# Varying a nanobody against a tautomerase-like protein

A lysine projects from one of the target's helices into a cluster of nanobody side chains, some aromatic and some polar. The target is a bacterial 4-oxalocrotonate tautomerase-like domain-containing protein, and the site is largely helical. All structures and binding effects described here are predictions, and none is a measurement.

Target sequence: MPVIQCHNRAGLDLETKAQLAEEITRDVHEIVKSPNDLISVIFSDLPAESTYRNGQATNETVIFCHIRKGRTDGAIERLLKTISHTYAKFTGLGLDEIEVAAAEYPAVHTMRNGQLLPEPPIV

Starting nanobody: QVKLQESGGGLVQPGGSLRLSCASSVPVSKLFYMGWYRQAPGKQRELVAGIFKRGITNYADSVKGRFTISRDDAKNTVFLQMNSLTTEDTAVYYCNADLLISSDFLDYWGQGTQVTVSS

Backbone model:
Amino acid sequence: MPVIQCHNRAGLDLETKAQLAEEITRDVHEIVKSPNDLISVIFSDLPAESTYRNGQATNETVIFCHIRKGRTDGAIERLLKTISHTYAKFTGLGLDEIEVAAAEYPAVHTMRNGQLLPEPPIV
Amino acid sequence: QVKLQESGGGLVQPGGSLRLSCASSVPVSKLFYMGWYRQAPGKQRELVAGIFKRGITNYADSVKGRFTISRDDAKNTVFLQMNSLTTEDTAVYYCNADLLISSDFLDYWGQGTQVTVSS
């Protein structure tokens, strides 16, 4: 962790996904200081019928940033804004078509390689 | 704050080439994103190509393989090499830069340069 979970529309090609995942990984590393090998990016490729806002079908993308607890509100705000802008540049979506939220986890509730993760870097 | 100056536009025949330049009043290596948009008459402004602070580039599908964006940090300038031009590339080309200060994105635009592709 961090895990950046993108609930995106189907139609992003493989090259776009690879470039977007690389840039998001670097954004996350610079902002929350996590090692790159702990950073995952996931694309869900949802079909058109799978997303609703106010009970109506929409083509919006929703992104969850799953991070360990311990970062400041300022760092989290910078993370949300940076991911929104990076995503928009690669996809051509407007910022009004992108929603980003952070979810925080105690480090002792996260595990990789069969080991609990340490406390995150202070930011 | 950030001032952008475009140059290199003009008239060119189909199949020809042009190189656009955009000089920045601040180090281009400090900008979050810098690139080119274009707007043809009666159309919406569209992204053409850009370069992120860390050097990764992106292109619109319509220009991929024909256009190349590059950055010269010593000159604080971004270049758009446009090859194999067609009449569909006729537009006003705008330099754009995004600057991230703390948690605020600030968006800057040049005044535009005309590119005309015609026989």

Numbering is sequential along each chain and follows no antibody scheme. The lysine is the target's Lys89. Each step mutates the nanobody's current lead, initially the starting design.

## Step 1: p.Phe32Tyr/p.Ser103Glu

In CDR1, Phe32 rests against the target's Thr82, His85 and Thr86. In CDR3, Ser103 touches target Glu77 and Arg78 and hydrogen-bonds to Lys81 and the Gly74 backbone. Variant versus current lead: a large predicted advantage to the lead. No reliable binding mode emerges. Glutamate might be repelled by Glu77, but either mutation could be responsible.

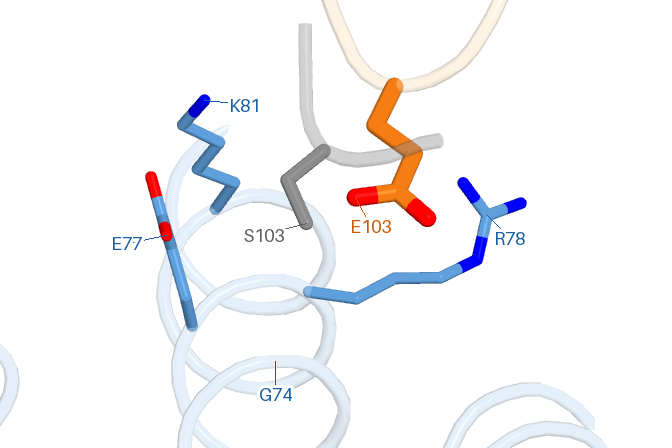
Close-up of p.Ser103Glu (old side chain gray, new orange) with target Gly74, Glu77, Arg78 and Lys81 in blue. These views use one predicted model apiece and draw its polar contacts as dashes; the description keeps to bonds found in a majority of the models.

## Step 2: p.Tyr33Met/p.Ile56Leu

Tyr33 in CDR1 lies against the target's Lys89, and Ile56 in CDR2 meets its Glu22, Glu23 and Phe90. The predicted effect on binding is a large reduction. The variant cannot be placed with confidence, so contacts cannot show whether losing the ring or moving the branch matters.

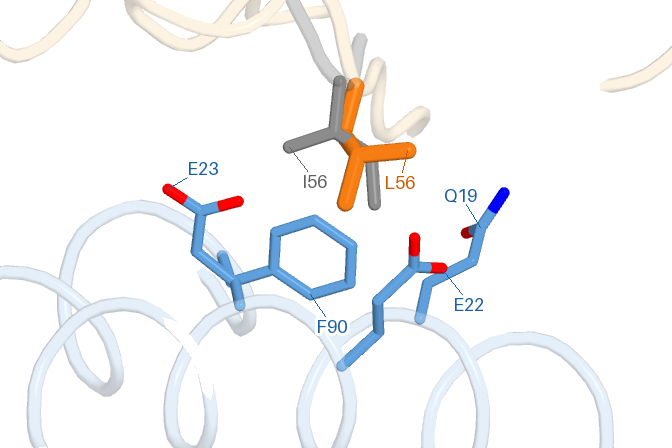
The p.Ile56Leu mutation beside target Gln19, Glu22, Glu23 and Phe90.

## Step 3: p.Tyr33Ser/p.Arg54Lys

Tyr33 covers target Lys89, while Arg54 in CDR2 touches target Arg26 and forms salt bridges with Glu23, Asp27 and Glu30. The pair weakens predicted affinity. Ser33 only grazes Lys89, and Lys54 retains just the Arg26 contact. Lost packing, lost ion pairs or both may account for this.

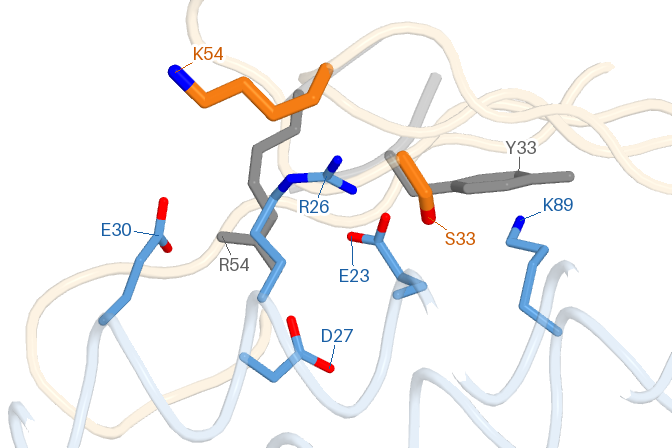
The p.Tyr33Ser/p.Arg54Lys pair with target Glu23, Arg26, Asp27, Glu30 and Lys89.

## Step 4: p.Arg54Glu/p.Asn58Arg

Arg54 faces the target's acidic patch. Asn58, also in CDR2, touches target Phe90 and hydrogen-bonds to the Lys89 backbone. In predicted binding, the current lead has a large advantage. The variant finds no dependable pose, plausibly because it puts an acid near acids and a base near Lys89.

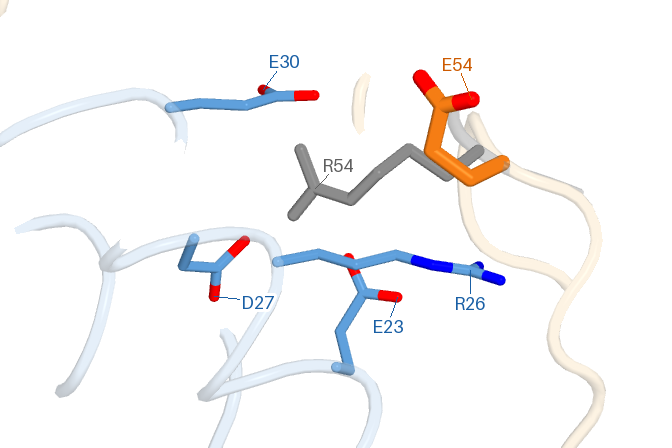
The p.Arg54Glu mutation with target Glu23, Arg26, Asp27 and Glu30.

## Step 5: p.Tyr33Phe/p.Arg54His

Tyr33 leans on target Lys89, and Arg54 pairs with the acidic patch. The modelled effect on binding is an improvement, and this variant becomes the current lead. Phe33 keeps the Lys89 contact without a hydroxyl. His54 gives up the salt bridges but fits against target Arg26 and Glu30, hydrogen-bonding to the latter. A largely neutral ring may suit this mixed-charge surface, though neither mutation is tested alone.

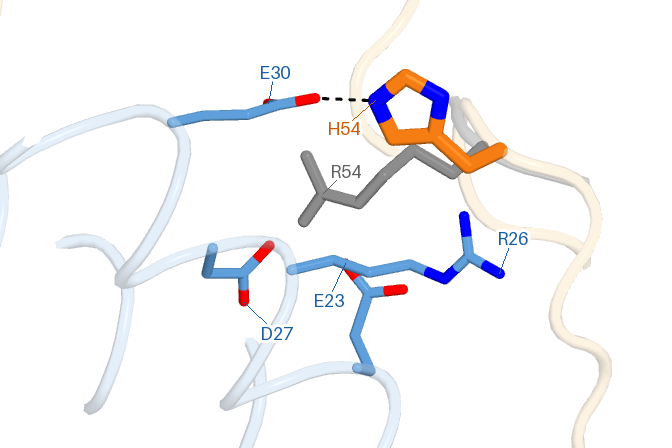
The p.Arg54His mutation with target Glu23, Arg26, Asp27 and Glu30.

## Step 6: p.Ser103Ala

Ser103 hydrogen-bonds to the backbone of target Gly74 and sits against Glu77 and Arg78. The mutation leaves predicted affinity about as is, and serine stays. Alanine loses the Gly74 bond but preserves the packing and the backbone bond to target Lys81, suggesting that the hydroxyl contributes little.

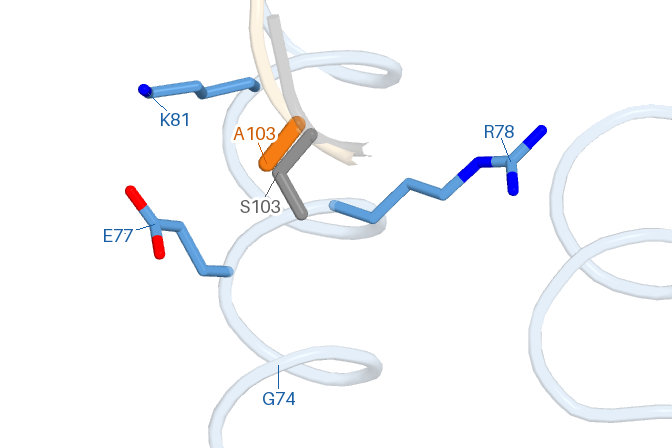
The p.Ser103Ala mutation among target Gly74, Glu77, Arg78 and Lys81.

## Step 7: p.Ile56Val/p.Ser103Pro

Ile56 now touches target Glu22, Glu23 and Arg26, and Ser103 adjoins the target's Gly74 to Lys81 stretch. The computed comparison strongly favors the current lead. Val56 trades Arg26 for target Gln19 and Phe90. Pro103 touches only Glu77, and the nanobody's Leu100 and Ser102 both lose target Arg78. Proline, which restricts the backbone and lacks an amide hydrogen, may distort CDR3, although valine could share the blame.

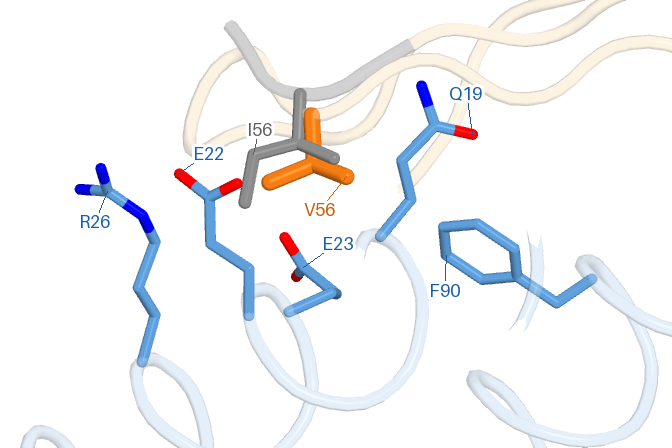
The p.Ile56Val mutation with target Gln19, Glu22, Glu23, Arg26 and Phe90.

## Step 8: p.Asp98Pro/p.Leu100Phe

In CDR3, Asp98 forms a salt bridge with target Lys89, and Leu100 lies along target Arg78. The expected effect on binding is a large reduction. No trustworthy complex results. Proline removes the charge and phenylalanine adds bulk, but their effects cannot be separated.

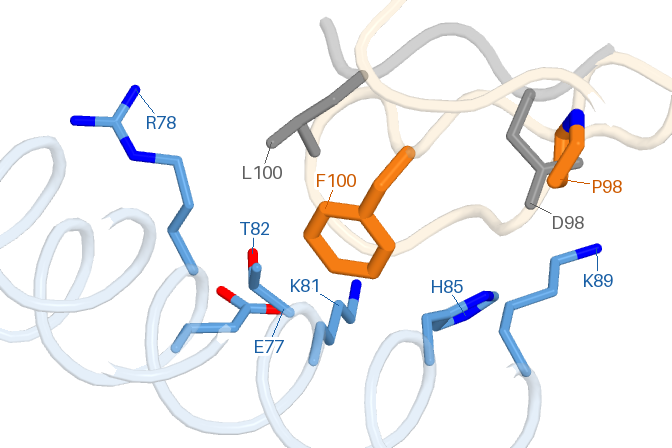
The p.Asp98Pro/p.Leu100Phe variant laid onto the earlier design's pose, near target Arg78, Lys81, His85 and Lys89.

## Step 9: p.Asp107Glu

Asp107 in CDR3 has no lasting contact with the target. The mutation improves predicted affinity and is carried forward. Glu107 makes no steady contact either, but Phe33 gains target His85 and Ile56 gains target Gln19. An indirect shift of the loops is possible, but the contacts do not establish a cause.

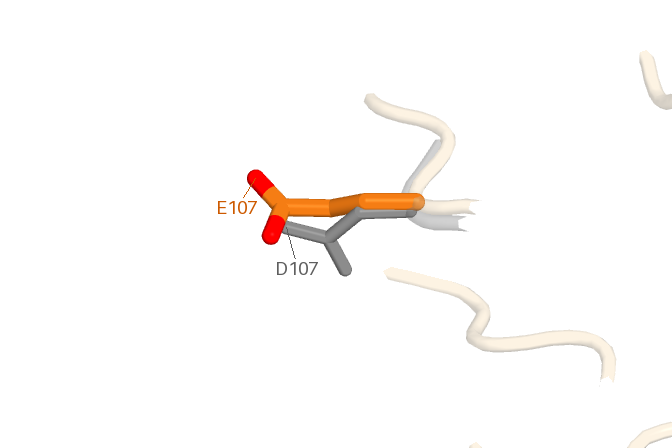
The p.Asp107Glu mutation, with no target residue close enough to draw.

## Step 10: p.Asn58Val/p.Ser102Gly

Asn58 meets target Phe90 and the Lys89 backbone, while Ser102 in CDR3 bonds through its own backbone to target Arg78. Here the predicted advantage goes to the variant, which becomes the current lead. Val58 drops the hydrogen bond but keeps Phe90, and Gly102 preserves the Arg78 bond. Valine may better suit an aromatic neighbor, or glycine may ease the turn.

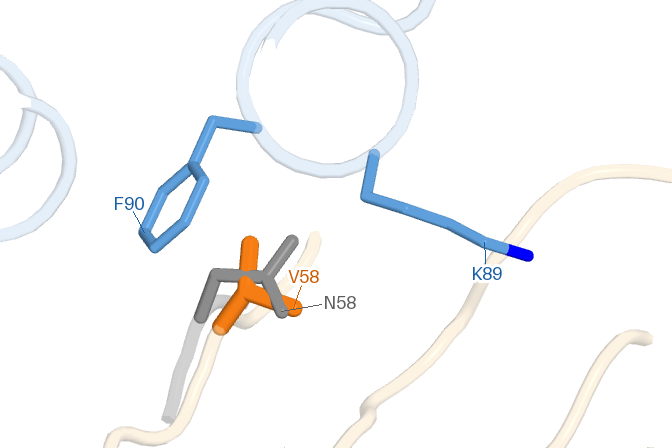
The p.Asn58Val mutation beside target Lys89 and Phe90.

## Step 11: p.Asp98Asn

Asp98 now hydrogen-bonds to target His85 as well as pairing with Lys89. The computed effect on binding is a reduction. Asn98 hydrogen-bonds to Lys89, but the salt bridge and the His85 contact disappear. Because the two side chains are nearly the same shape, the negative charge probably matters.

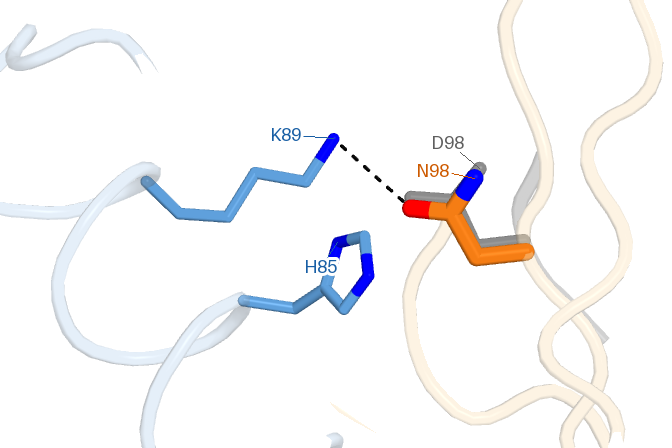
The p.Asp98Asn mutation with target His85 and Lys89.

## Step 12: p.Phe52Leu/p.Asp98Tyr

Phe52 in CDR2 nestles among target Glu23, Thr86, Lys89 and Phe90, and Asp98 engages His85 and Lys89. The pair greatly weakens predicted affinity. Leu52 misses Thr86, while Tyr98 touches its partners without a hydrogen bond or salt bridge. Both losses may contribute.

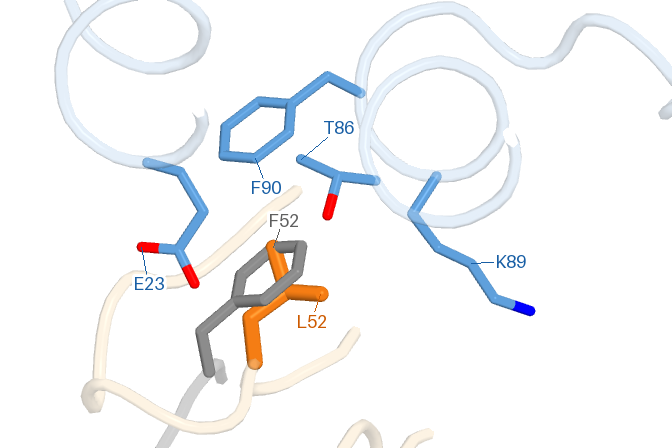
The p.Phe52Leu mutation among target Glu23, Thr86, Lys89 and Phe90.

## Step 13: p.Phe52Asn/p.Asp98Glu

Phe52 spans the target's Glu23 and Phe90 helices, and Asp98 links its His85 and Lys89. Against the current lead, the variant is at a large predicted disadvantage. Glu98 retains the hydrogen bond and salt bridge, whereas Asn52 replaces the ring's packing with a hydrogen bond to Glu23. The missing ring is the likelier cause, though it is not isolated.

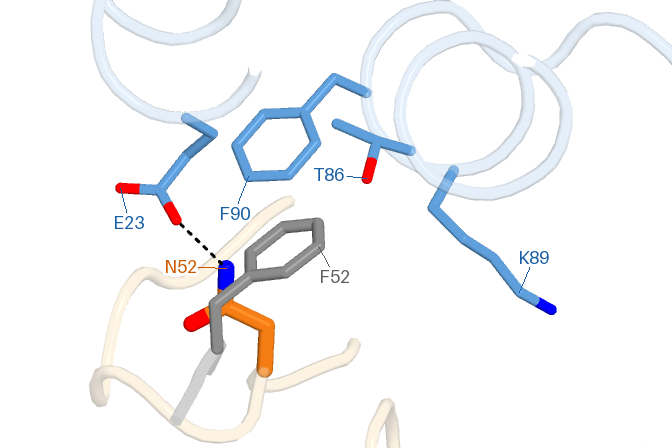
The p.Phe52Asn mutation among target Glu23, Thr86, Lys89 and Phe90.

## Step 14: p.Phe32Tyr

Phe32 now contacts target Asp27, Thr82 and His85. The predicted effect of this mutation alone is a reduction in binding. Tyr32 hydrogen-bonds to target Thr86 but leaves Asp27, and neighboring Phe33 loses His85. The new bonds may not repay the cost of burying a hydroxyl and shifting the ring.

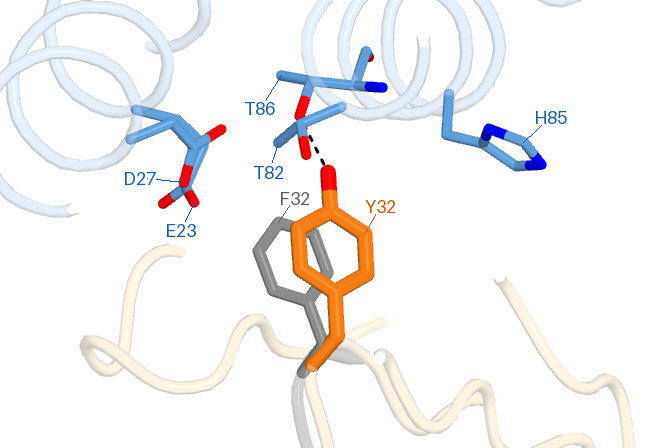
The p.Phe32Tyr mutation with target Glu23, Asp27, Thr82, His85 and Thr86.

## Step 15: p.Phe52Met/p.Gly102Ser

Phe52 sits against target Glu23, Thr86, Lys89 and Phe90, and the Gly102 backbone bonds to target Arg78. These mutations sharply weaken modelled affinity. Ser102 keeps its bond, but Met52 misses Thr86, and Phe32 and Phe33 lose contacts. Since earlier leads carried Ser102, suspicion falls mainly on methionine, which may fill the space less well than a flat ring.

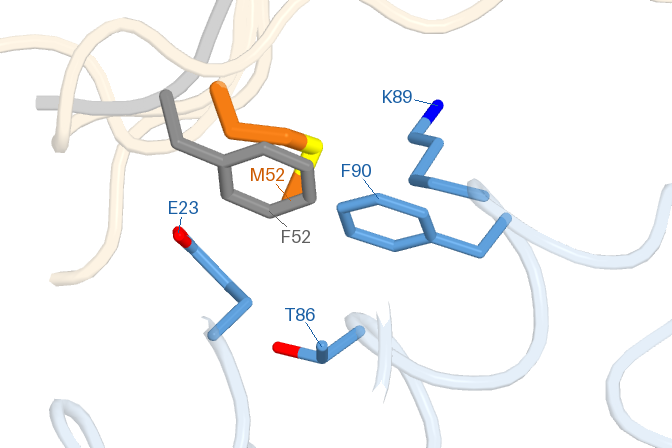
The p.Phe52Met mutation among target Glu23, Thr86, Lys89 and Phe90.

## The resulting design

The best design is the lead from step 10, carrying p.Tyr33Phe/p.Arg54His/p.Asn58Val/p.Ser102Gly/p.Asp107Glu. It is predicted to bind far better than the start, with a confidently modelled interface.

Final nanobody: QVKLQESGGGLVQPGGSLRLSCASSVPVSKLFFMGWYRQAPGKQRELVAGIFKHGITVYADSVKGRFTISRDDAKNTVFLQMNSLTTEDTAVYYCNADLLIGSDFLEYWGQGTQVTVSS

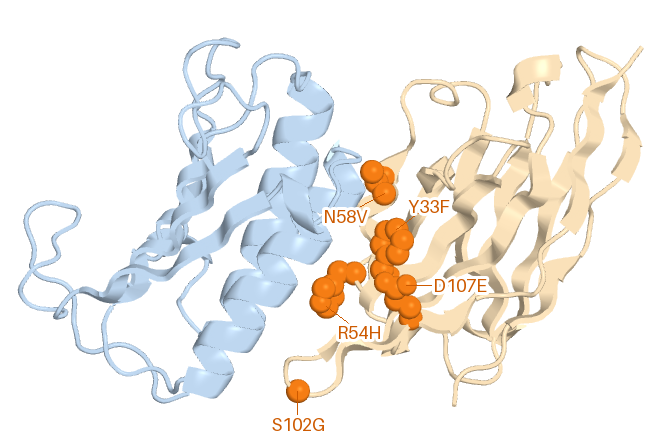
The final complex, with the target pale blue, the nanobody pale orange and the side chains that differ from the start as orange spheres.

## What the predictions favor

Around target Lys89, the predictions favor aromatic packing combined with a negative charge. The nanobody's Phe33 and Phe52 lie against the lysine, framework Tyr37 hydrogen-bonds to it, and Asp98 supplies the salt bridge. Nearby, Phe32 is preferred to tyrosine against target Thr82 and His85.

In CDR2, the favored combination has His54 by target Arg26 and Glu30, Ile56 by Glu22 and Glu23, and nonpolar Val58 by Phe90. In CDR3, Leu100, Gly102 and a small residue at 103, serine or alanine, fit against target Arg78, while Asp104 pairs with Lys81. Glu107 helps in the models without steady contact.

The predictions argue against neutralizing Asp98 or adding a hydroxyl to Phe32. On the weaker evidence of paired mutations, they also disfavor removing the rings at 33 or 52, an acid at 54 or 103, and proline at 98 or 103. Additional hydrogen bonds or salt bridges do not by themselves predict tighter binding here.